Researcher: The target is a PilZ domain-containing protein from Mesorhizobium: MATFPHVERRLHSREFVLKEATIVTGDASIRCSIRNQHEHGAELRVGSQVELPDRFTLIVPDDDAVYRAVVRWRRNERVGVQVFSNSMKG

The starting nanobody, numbered sequentially along its chain, is: QVQLQESGGGLVQPGGSLRLSCAASGFAVIDYEMYWVRQAPEKGLEWVSTIVRGSGPTYYKESVKGRFTVSRDNAKNTLYLQMNSLKPEDAAQYYCATDKDEGSNRPFDYRGQGTQVTVSS

Structure prediction before any mutation:
Amino acid sequence: MATFPHVERRLHSREFVLKEATIVTGDASIRCSIRNQHEHGAELRVGSQVELPDRFTLIVPDDDAVYRAVVRWRRNERVGVQVFSNSMKG
Amino acid sequence: QVQLQESGGGLVQPGGSLRLSCAASGFAVIDYEMYWVRQAPEKGLEWVSTIVRGSGPTYYKESVKGRFTVSRDNAKNTLYLQMNSLKPEDAAQYYCATDKDEGSNRPFDYRGQGTQVTVSS
Repeated sequence: MATFPHVERRLHSREFVLKEATIVTGDASIRCSIRNQHEHGAELRVGSQVELPDRFTLIVPDDDAVYRAVVRWRRNERVGVQVFSNSMKG
Repeated sequence: QVQLQESGGGLVQPGGSLRLSCAASGFAVIDYEMYWVRQAPEKGLEWVSTIVRGSGPTYYKESVKGRFTVSRDNAKNTLYLQMNSLKPEDAAQYYCATDKDEGSNRPFDYRGQGTQVTVSS
């Protein structure tokens, strides 16, 4: 049960719920949202003034997951990342 | 040499409590993100909780929020998971983990042997 609105059938298709996430770099935590996500990557929305390293940890409570993220491109507040999850066995 | 050793698992009744410990050596737990993950029989590895290095914000999977608390004792170099109001679905092998290997793209590269939590009626 999400605490934020997600895309519902009665909501118009041009509105959708962005997943909240947290970027962890060194000892900093930066709130962001995930606008688009697929098996190997995601697009994040991050404040345009926020500096990011090439690699960081991405915590996504709504996915019950933590990802390793590697920056692939950035355009202002939009950041494309490749993601790796710890869903592997053992 | 990096090592993690979990302990504190056991058999409890539903509604009971356990405190898991993770003794770390070869690195300081305050300097790295530390995780609790778990694996039930015939299931994949499931993230449970994170404590961020340094200032220590904590994060939890939805089904354990309010019941589980991650913490660390920097003087003992030990990570803890306090588990209250345990449910049958919490039964699993529990591991602590870290991303110590900076060159790896795989999260949770380092983890211990695990400690078993069994919840029975």

Modeller: All structures and binding changes here are computed predictions, unconfirmed by measurement.

Researcher: What impact does Gly54Arg, in the binder's CDR2, have on binding strength?

Modeller: Predicted binding strength increases. Glycine has no steady target contact, whereas arginine rests against target loop residue Asp27, whose negative charge plausibly suits it. Binder Ser104 also gains a backbone hydrogen bond to target Arg68. This variant becomes the incumbent, the design that further swaps build on.

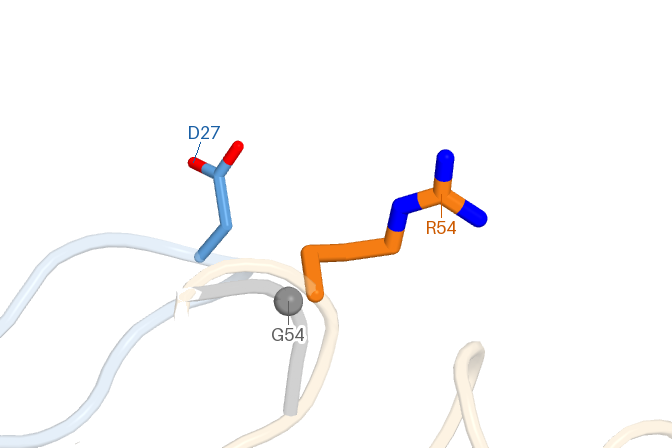
Gly54Arg beside target Asp27, with the old side chain gray, the new one orange and target residues blue. In every panel, a dashed line is a polar contact in that particular model; the description keeps to bonds found in a majority of the models.

Researcher: Tag Tyr32His+Asn105Leu, in CDR1 and CDR3: better, worse or tie?

Modeller: Far better, by prediction. Position 32 has no steady contact either way. Asn105 hydrogen-bonds to target Arg55 and lies against Phe84, while leucine only grazes target Arg68 and Phe84. However, the backbones of binder Glu102 and Gly103 now bond to target Arg68 and Arg55 respectively, and binder Pro107 meets target Tyr67, though binder Asp99 loses its salt bridge to Arg68. CDR3 may sit better, but neither swap can take sole credit. Both carry forward.

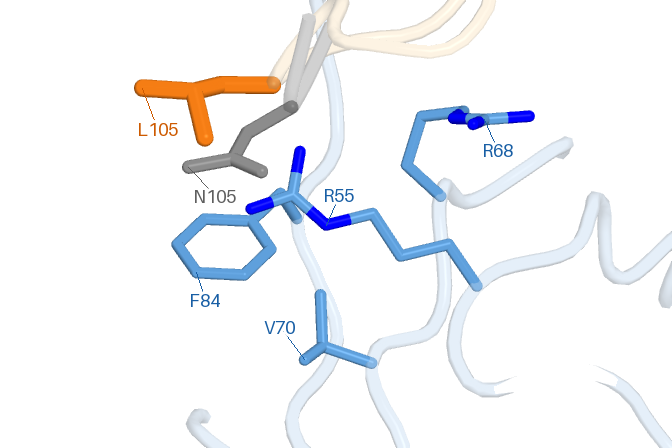
Asn105Leu with target Arg55, Arg68, Val70 and Phe84.

Researcher: With Val52Phe in CDR2, does the binder hold on any differently?

Modeller: Yes, its predicted hold weakens. Valine touches target Val24; phenylalanine also reaches Thr57 and Ile59. Despite gains elsewhere, binder Glu33, Tyr35 and Thr50 lose their respective contacts with target Val24, Val66 and Ile59. The ring probably crowds its neighbours off these strands, and valine stays.

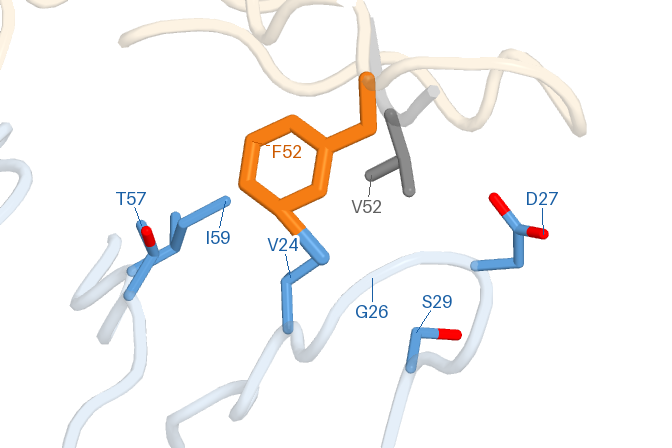
Val52Phe with target Val24, Thr57 and Ile59.

Researcher: What's the verdict on Val52Leu+Arg53Tyr?

Modeller: Unfavorable: much weaker predicted binding. In the incumbent, Val52 meets target Val24, while Arg53 lies along target Gly26 and Asp27 and hydrogen-bonds to the Gly26 backbone. The variant has no reliable bound structure, so its contacts cannot explain the drop.

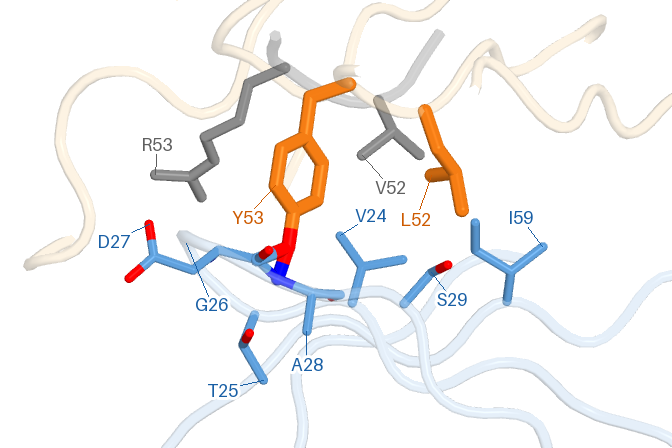
Val52Leu+Arg53Tyr with target Val24, Gly26 and Asp27.

Researcher: Rank Arg53Phe+Asp99Asn, in CDR2 and CDR3, against the incumbent.

Modeller: The incumbent is predicted to bind far more strongly. Phenylalanine still covers target Gly26 and Asp27 but cannot supply arginine's hydrogen bond, and binder Arg54 and Ser55 both let go of Asp27. Position 99 only brushes the target either way. A looser grip on this loop may be responsible, though the swaps are not separated.

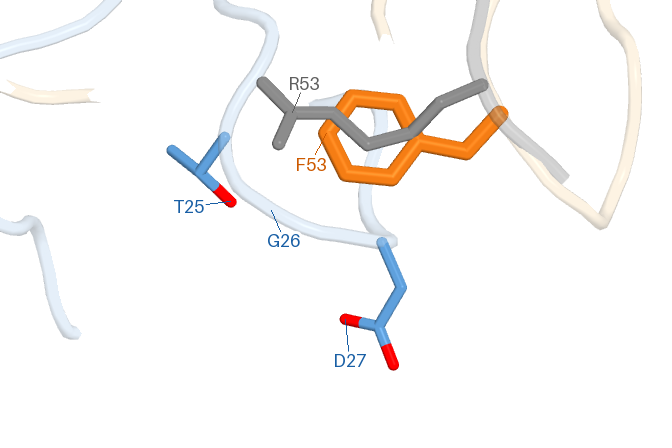
Arg53Phe with target Thr25, Gly26 and Asp27.

Researcher: Is the binder worse after Phe108Ser in CDR3?

Modeller: Yes, it is expected to bind far worse. Phe108 leans on target Asn86 and bonds to it through its own backbone. With serine, no dependable pose emerges. The large ring may help hold CDR3 in shape against this target loop.

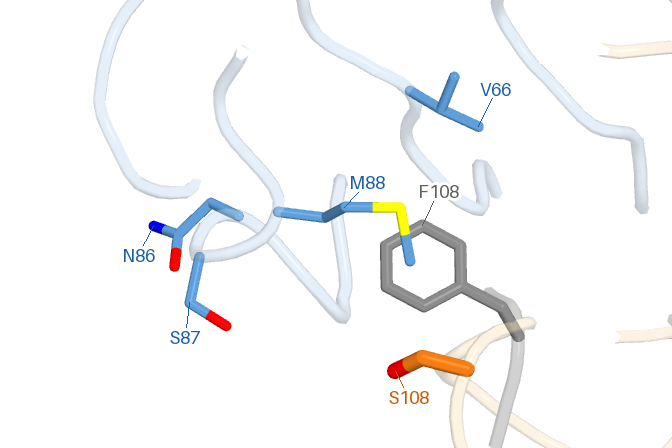
Phe108Ser with target Val66, Asn86, Ser87 and Met88.

Researcher: How does Gly103Glu+Leu105Trp, also in CDR3, affect binding strength?

Modeller: Computed binding strength decreases. Glutamate loses glycine's backbone hydrogen bond to target Arg55, while tryptophan, like leucine, only skims target Arg68 and Phe84. Binder Glu102 and Pro107 lose their Arg68 contacts as Asp99 regains its salt bridge. Glycine may allow a turn that glutamate resists, but tryptophan could also contribute.

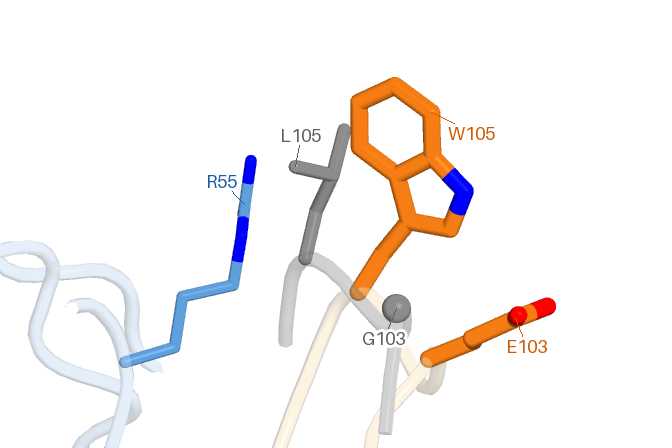
Gly103Glu+Leu105Trp with target Arg55.

Researcher: Is Val52Thr better, worse or a tie?

Modeller: Worse, in the predictions. Threonine is about valine's size and still touches target Val24. New contacts form elsewhere, but binder Arg53, Ser55 and Glu102 lose hydrogen bonds to target Gly26, Asp27 and Arg68 respectively. Together with the phenylalanine round, this suggests position 52 prefers something both compact and nonpolar.

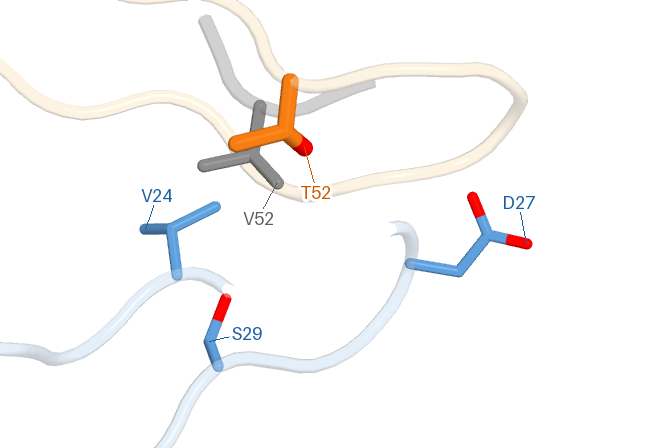
Val52Thr with target Val24, Asp27 and Ser29.

Researcher: Does Glu33Gly in CDR1 change the binder's hold?

Modeller: Yes, the modelled hold is much weaker. Glutamate rests on target Val24, which glycine cannot reach. Binder Phe108 gains contact with target Val66 as Tyr35 loses it, and binder Ser55 and Gly103 lose their hydrogen bonds. Removing the side chain may leave a gap that unsettles neighbouring loops.

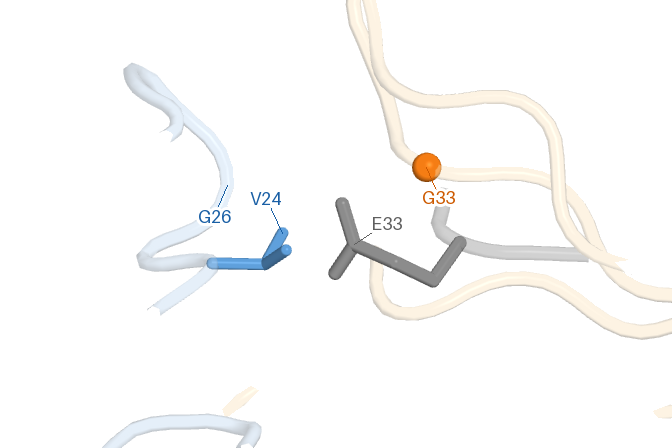
Glu33Gly with target Val24 and Gly26.

Researcher: What's the binding verdict on Ser55Thr+Pro57Ala in CDR2?

Modeller: Favorable: stronger predicted binding. Ser55 hydrogen-bonds to the backbone of target Asp27 and Pro57 grazes target Ser29, yet neither replacement makes a steady contact. The contacts don't explain this gain. Both swaps join the incumbent.

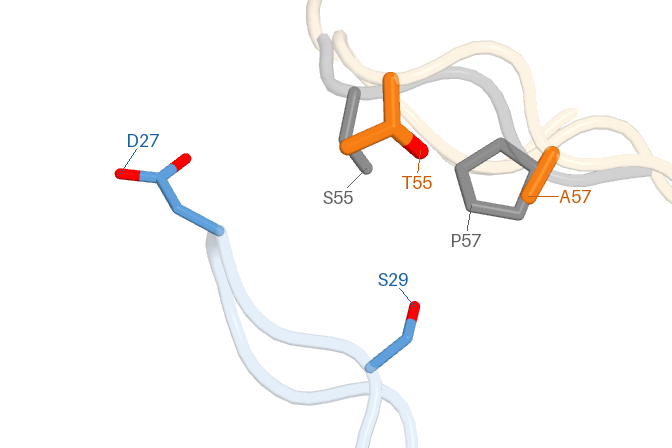
Ser55Thr+Pro57Ala with target Asp27 and Ser29.

Researcher: Which binds more strongly, Pro107Phe+Phe108Ser or this incumbent?

Modeller: The incumbent, by a wide predicted margin. Its Pro107 nestles among target Val66, Tyr67, Arg68, Ser85 and Asn86, with a backbone bond to Asn86, which Phe108 also touches. The variant cannot be placed confidently. Phe108Ser was already damaging alone, so this round says little about proline.

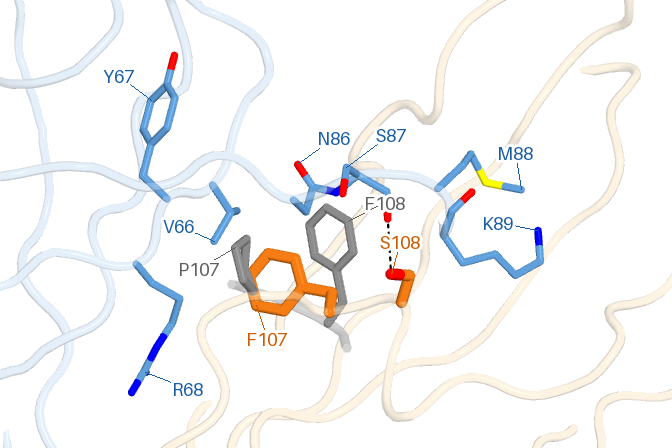
Pro107Phe+Phe108Ser with target Val66, Tyr67, Arg68 and Asn86.

Researcher: Does Glu102Trp+Phe108Leu make a worse binder?

Modeller: Yes, predicted binding is far worse. The incumbent uses the Glu102 backbone to bond with target Arg68, and Phe108 to meet target Asn86. Leucine keeps position 108 hydrophobic, but without a trustworthy pose or separate swaps, the cause stays open.

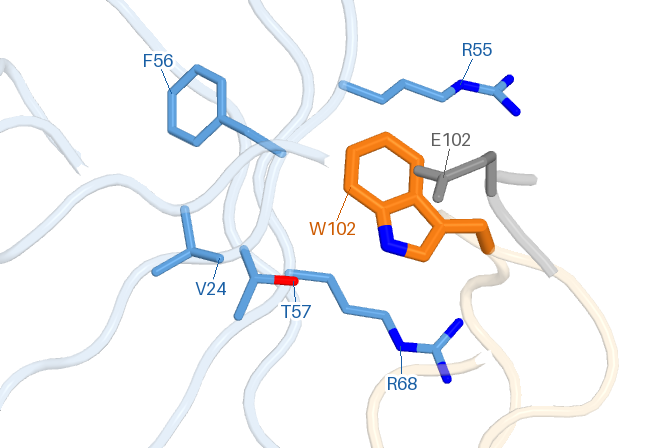
Glu102Trp with target Arg55, Thr57 and Arg68.

Researcher: What does Leu105Trp+Phe108Asn do to binding strength?

Modeller: It falls sharply in the prediction. Leu105 only brushes target Arg55, Arg68 and Phe84, while Phe108 sits against target Asn86. The variant's contacts are uncertain. A small polar residue at 108 echoes the serine result, although tryptophan may share the blame.

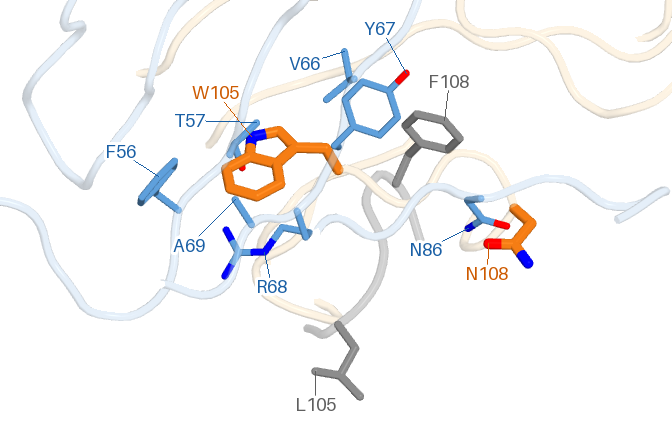
Leu105Trp+Phe108Asn laid onto the earlier design's pose, with target Val66, Arg68 and Asn86.

Researcher: How would you tag Arg53Asn+Arg106Tyr: better, worse or tie?

Modeller: Far worse, as modelled. Asparagine keeps the hydrogen bond to target Gly26 but no longer lies against it. In CDR3, tyrosine trades arginine's bond to the target Ser85 backbone and its Asn86 contact for packing against target Phe84, Ser85, Met88 and Lys89. Binder Glu102 and Ser104 lose their bonds to target Arg68. The added packing apparently cannot offset the pair's losses.

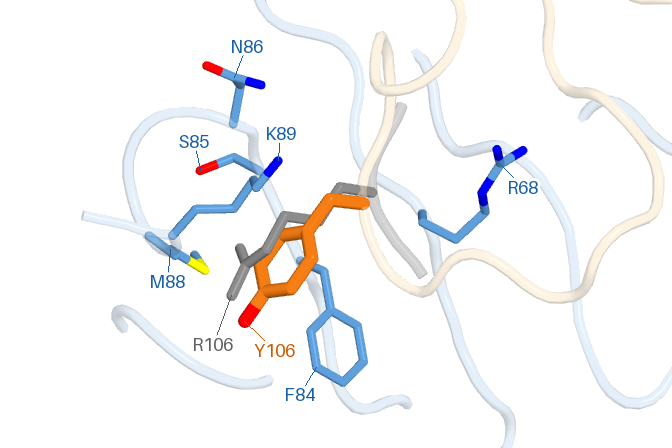
Arg106Tyr with target Phe84, Ser85, Asn86, Met88 and Lys89.

Researcher: With Tyr35Gly+Asp109Lys, in CDR1 and CDR3, is the hold any different?

Modeller: Yes, it is predicted to be far weaker. Tyr35 covers target Val66, while Asp109 scarcely reaches target Asn86. The variant has no convincing pose. Either lost aromatic packing or the charge reversal could matter.

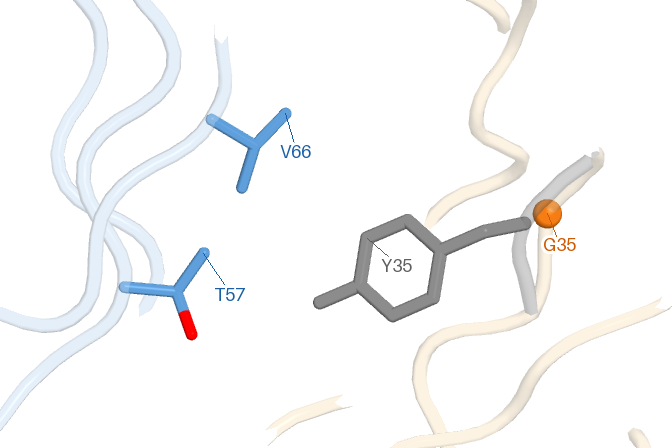
Tyr35Gly laid onto the earlier design's pose, with target Thr57 and Val66.

Researcher: What's the verdict on Val52Phe+Pro107Thr?

Modeller: Unfavorable: much weaker expected binding. The swaps replace the valine on target Val24 and the proline between the target's Val66 strand and Asn86 loop. No reliable structure results. Val52Phe already hurt alone, and losing proline's rigidity may add to that.

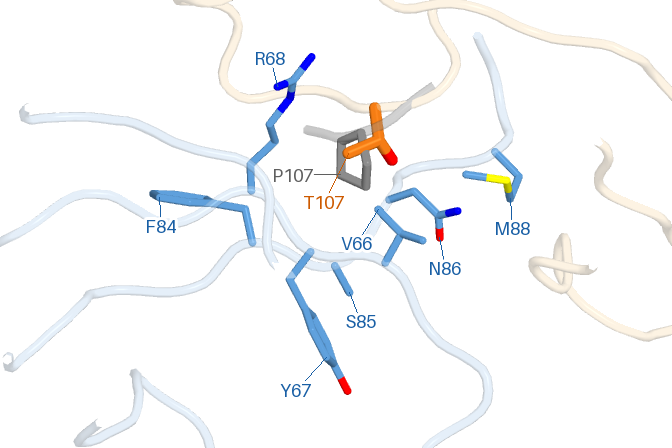
Pro107Thr with target Val66, Tyr67, Arg68, Ser85 and Asn86.

Researcher: How does Leu105Pro+Pro107Leu rank against the incumbent?

Modeller: The incumbent's predicted binding is far stronger. Position 105 stays peripheral. Leu107 keeps target Val66 and Tyr67 but loses Arg68, Ser85 and Asn86, and binder Glu102 and Arg106 lose their hydrogen bonds. Moving the proline probably reshapes CDR3, though either swap could drive that.

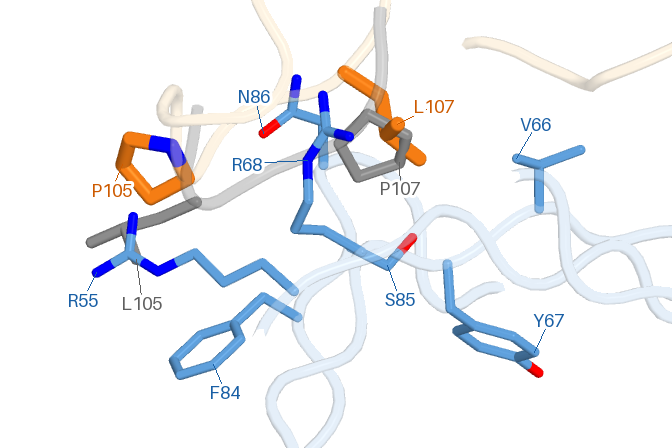
Leu105Pro+Pro107Leu with target Val66, Tyr67, Arg68, Phe84 and Asn86.

Researcher: Is the binder worse after Tyr59Glu+Phe108Arg?

Modeller: Yes, it is computed to bind far worse. Tyr59, in CDR2, lies across target Thr22 and Ile59, and Phe108 meets target Asn86. Charged side chains may be poor substitutes for these rings, but the variant's placement is too uncertain to tell.

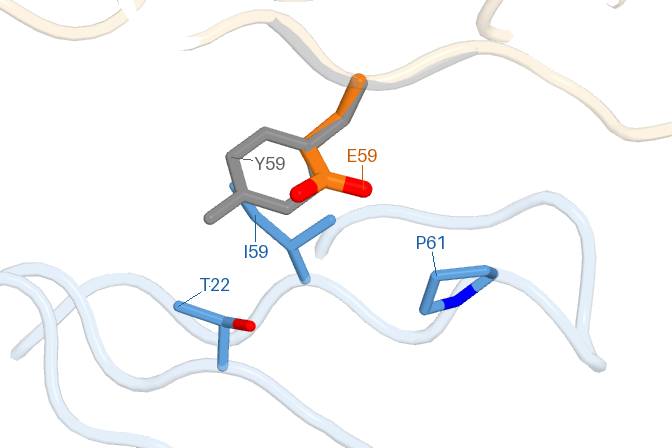
Tyr59Glu laid onto the earlier design's pose, with target Thr22, Ile59 and Pro61.

Researcher: Which design ranks best overall?

Modeller: Tyr32His+Gly54Arg+Ser55Thr+Pro57Ala+Asn105Leu, predicted to bind far better than the start, with moderate confidence in its interface. Its sequence is: QVQLQESGGGLVQPGGSLRLSCAASGFAVIDHEMYWVRQAPEKGLEWVSTIVRRTGATYYKESVKGRFTVSRDNAKNTLYLQMNSLKPEDAAQYYCATDKDEGSLRPFDYRGQGTQVTVSS

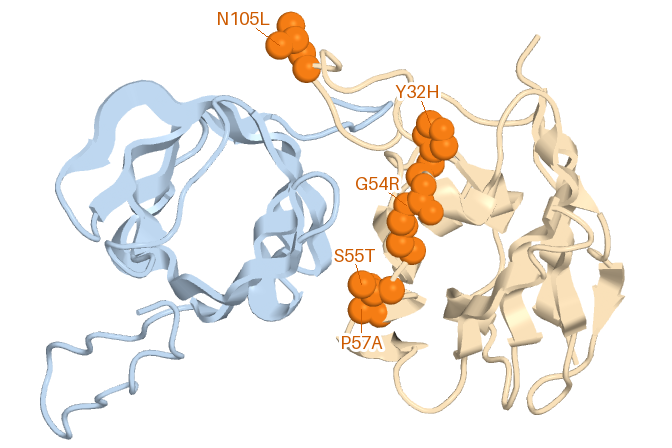
The whole final complex, target pale blue and binder pale orange, with side chains that differ from the start as orange spheres.

Researcher: What does this target want from a binder?

Modeller: On the target's strands, the predictions favor covering Val24, Ile59 and Val66 with the binder's compact, nonpolar Val52, alongside Glu33, Thr50 and the rings of Tyr35, Trp47 and Tyr59. Positive side chains complement the acidic spots: binder Arg54 and Lys61 form salt bridges with target Asp27 and Asp64, while binder Arg53 bonds to target Gly26.

In CDR3, they favor a shape that presents the backbone of binder residues 102 to 104 to target Arg55 and Arg68, with hydrogen-bonding Arg106, rigid Pro107 and aromatic Phe108 against the target's Asn86 loop.

Single swaps argue against phenylalanine or threonine at binder position 52, glycine at 33 and serine at 108. Replacing Arg53 or Pro107 also looks costly, though that evidence comes only from paired swaps.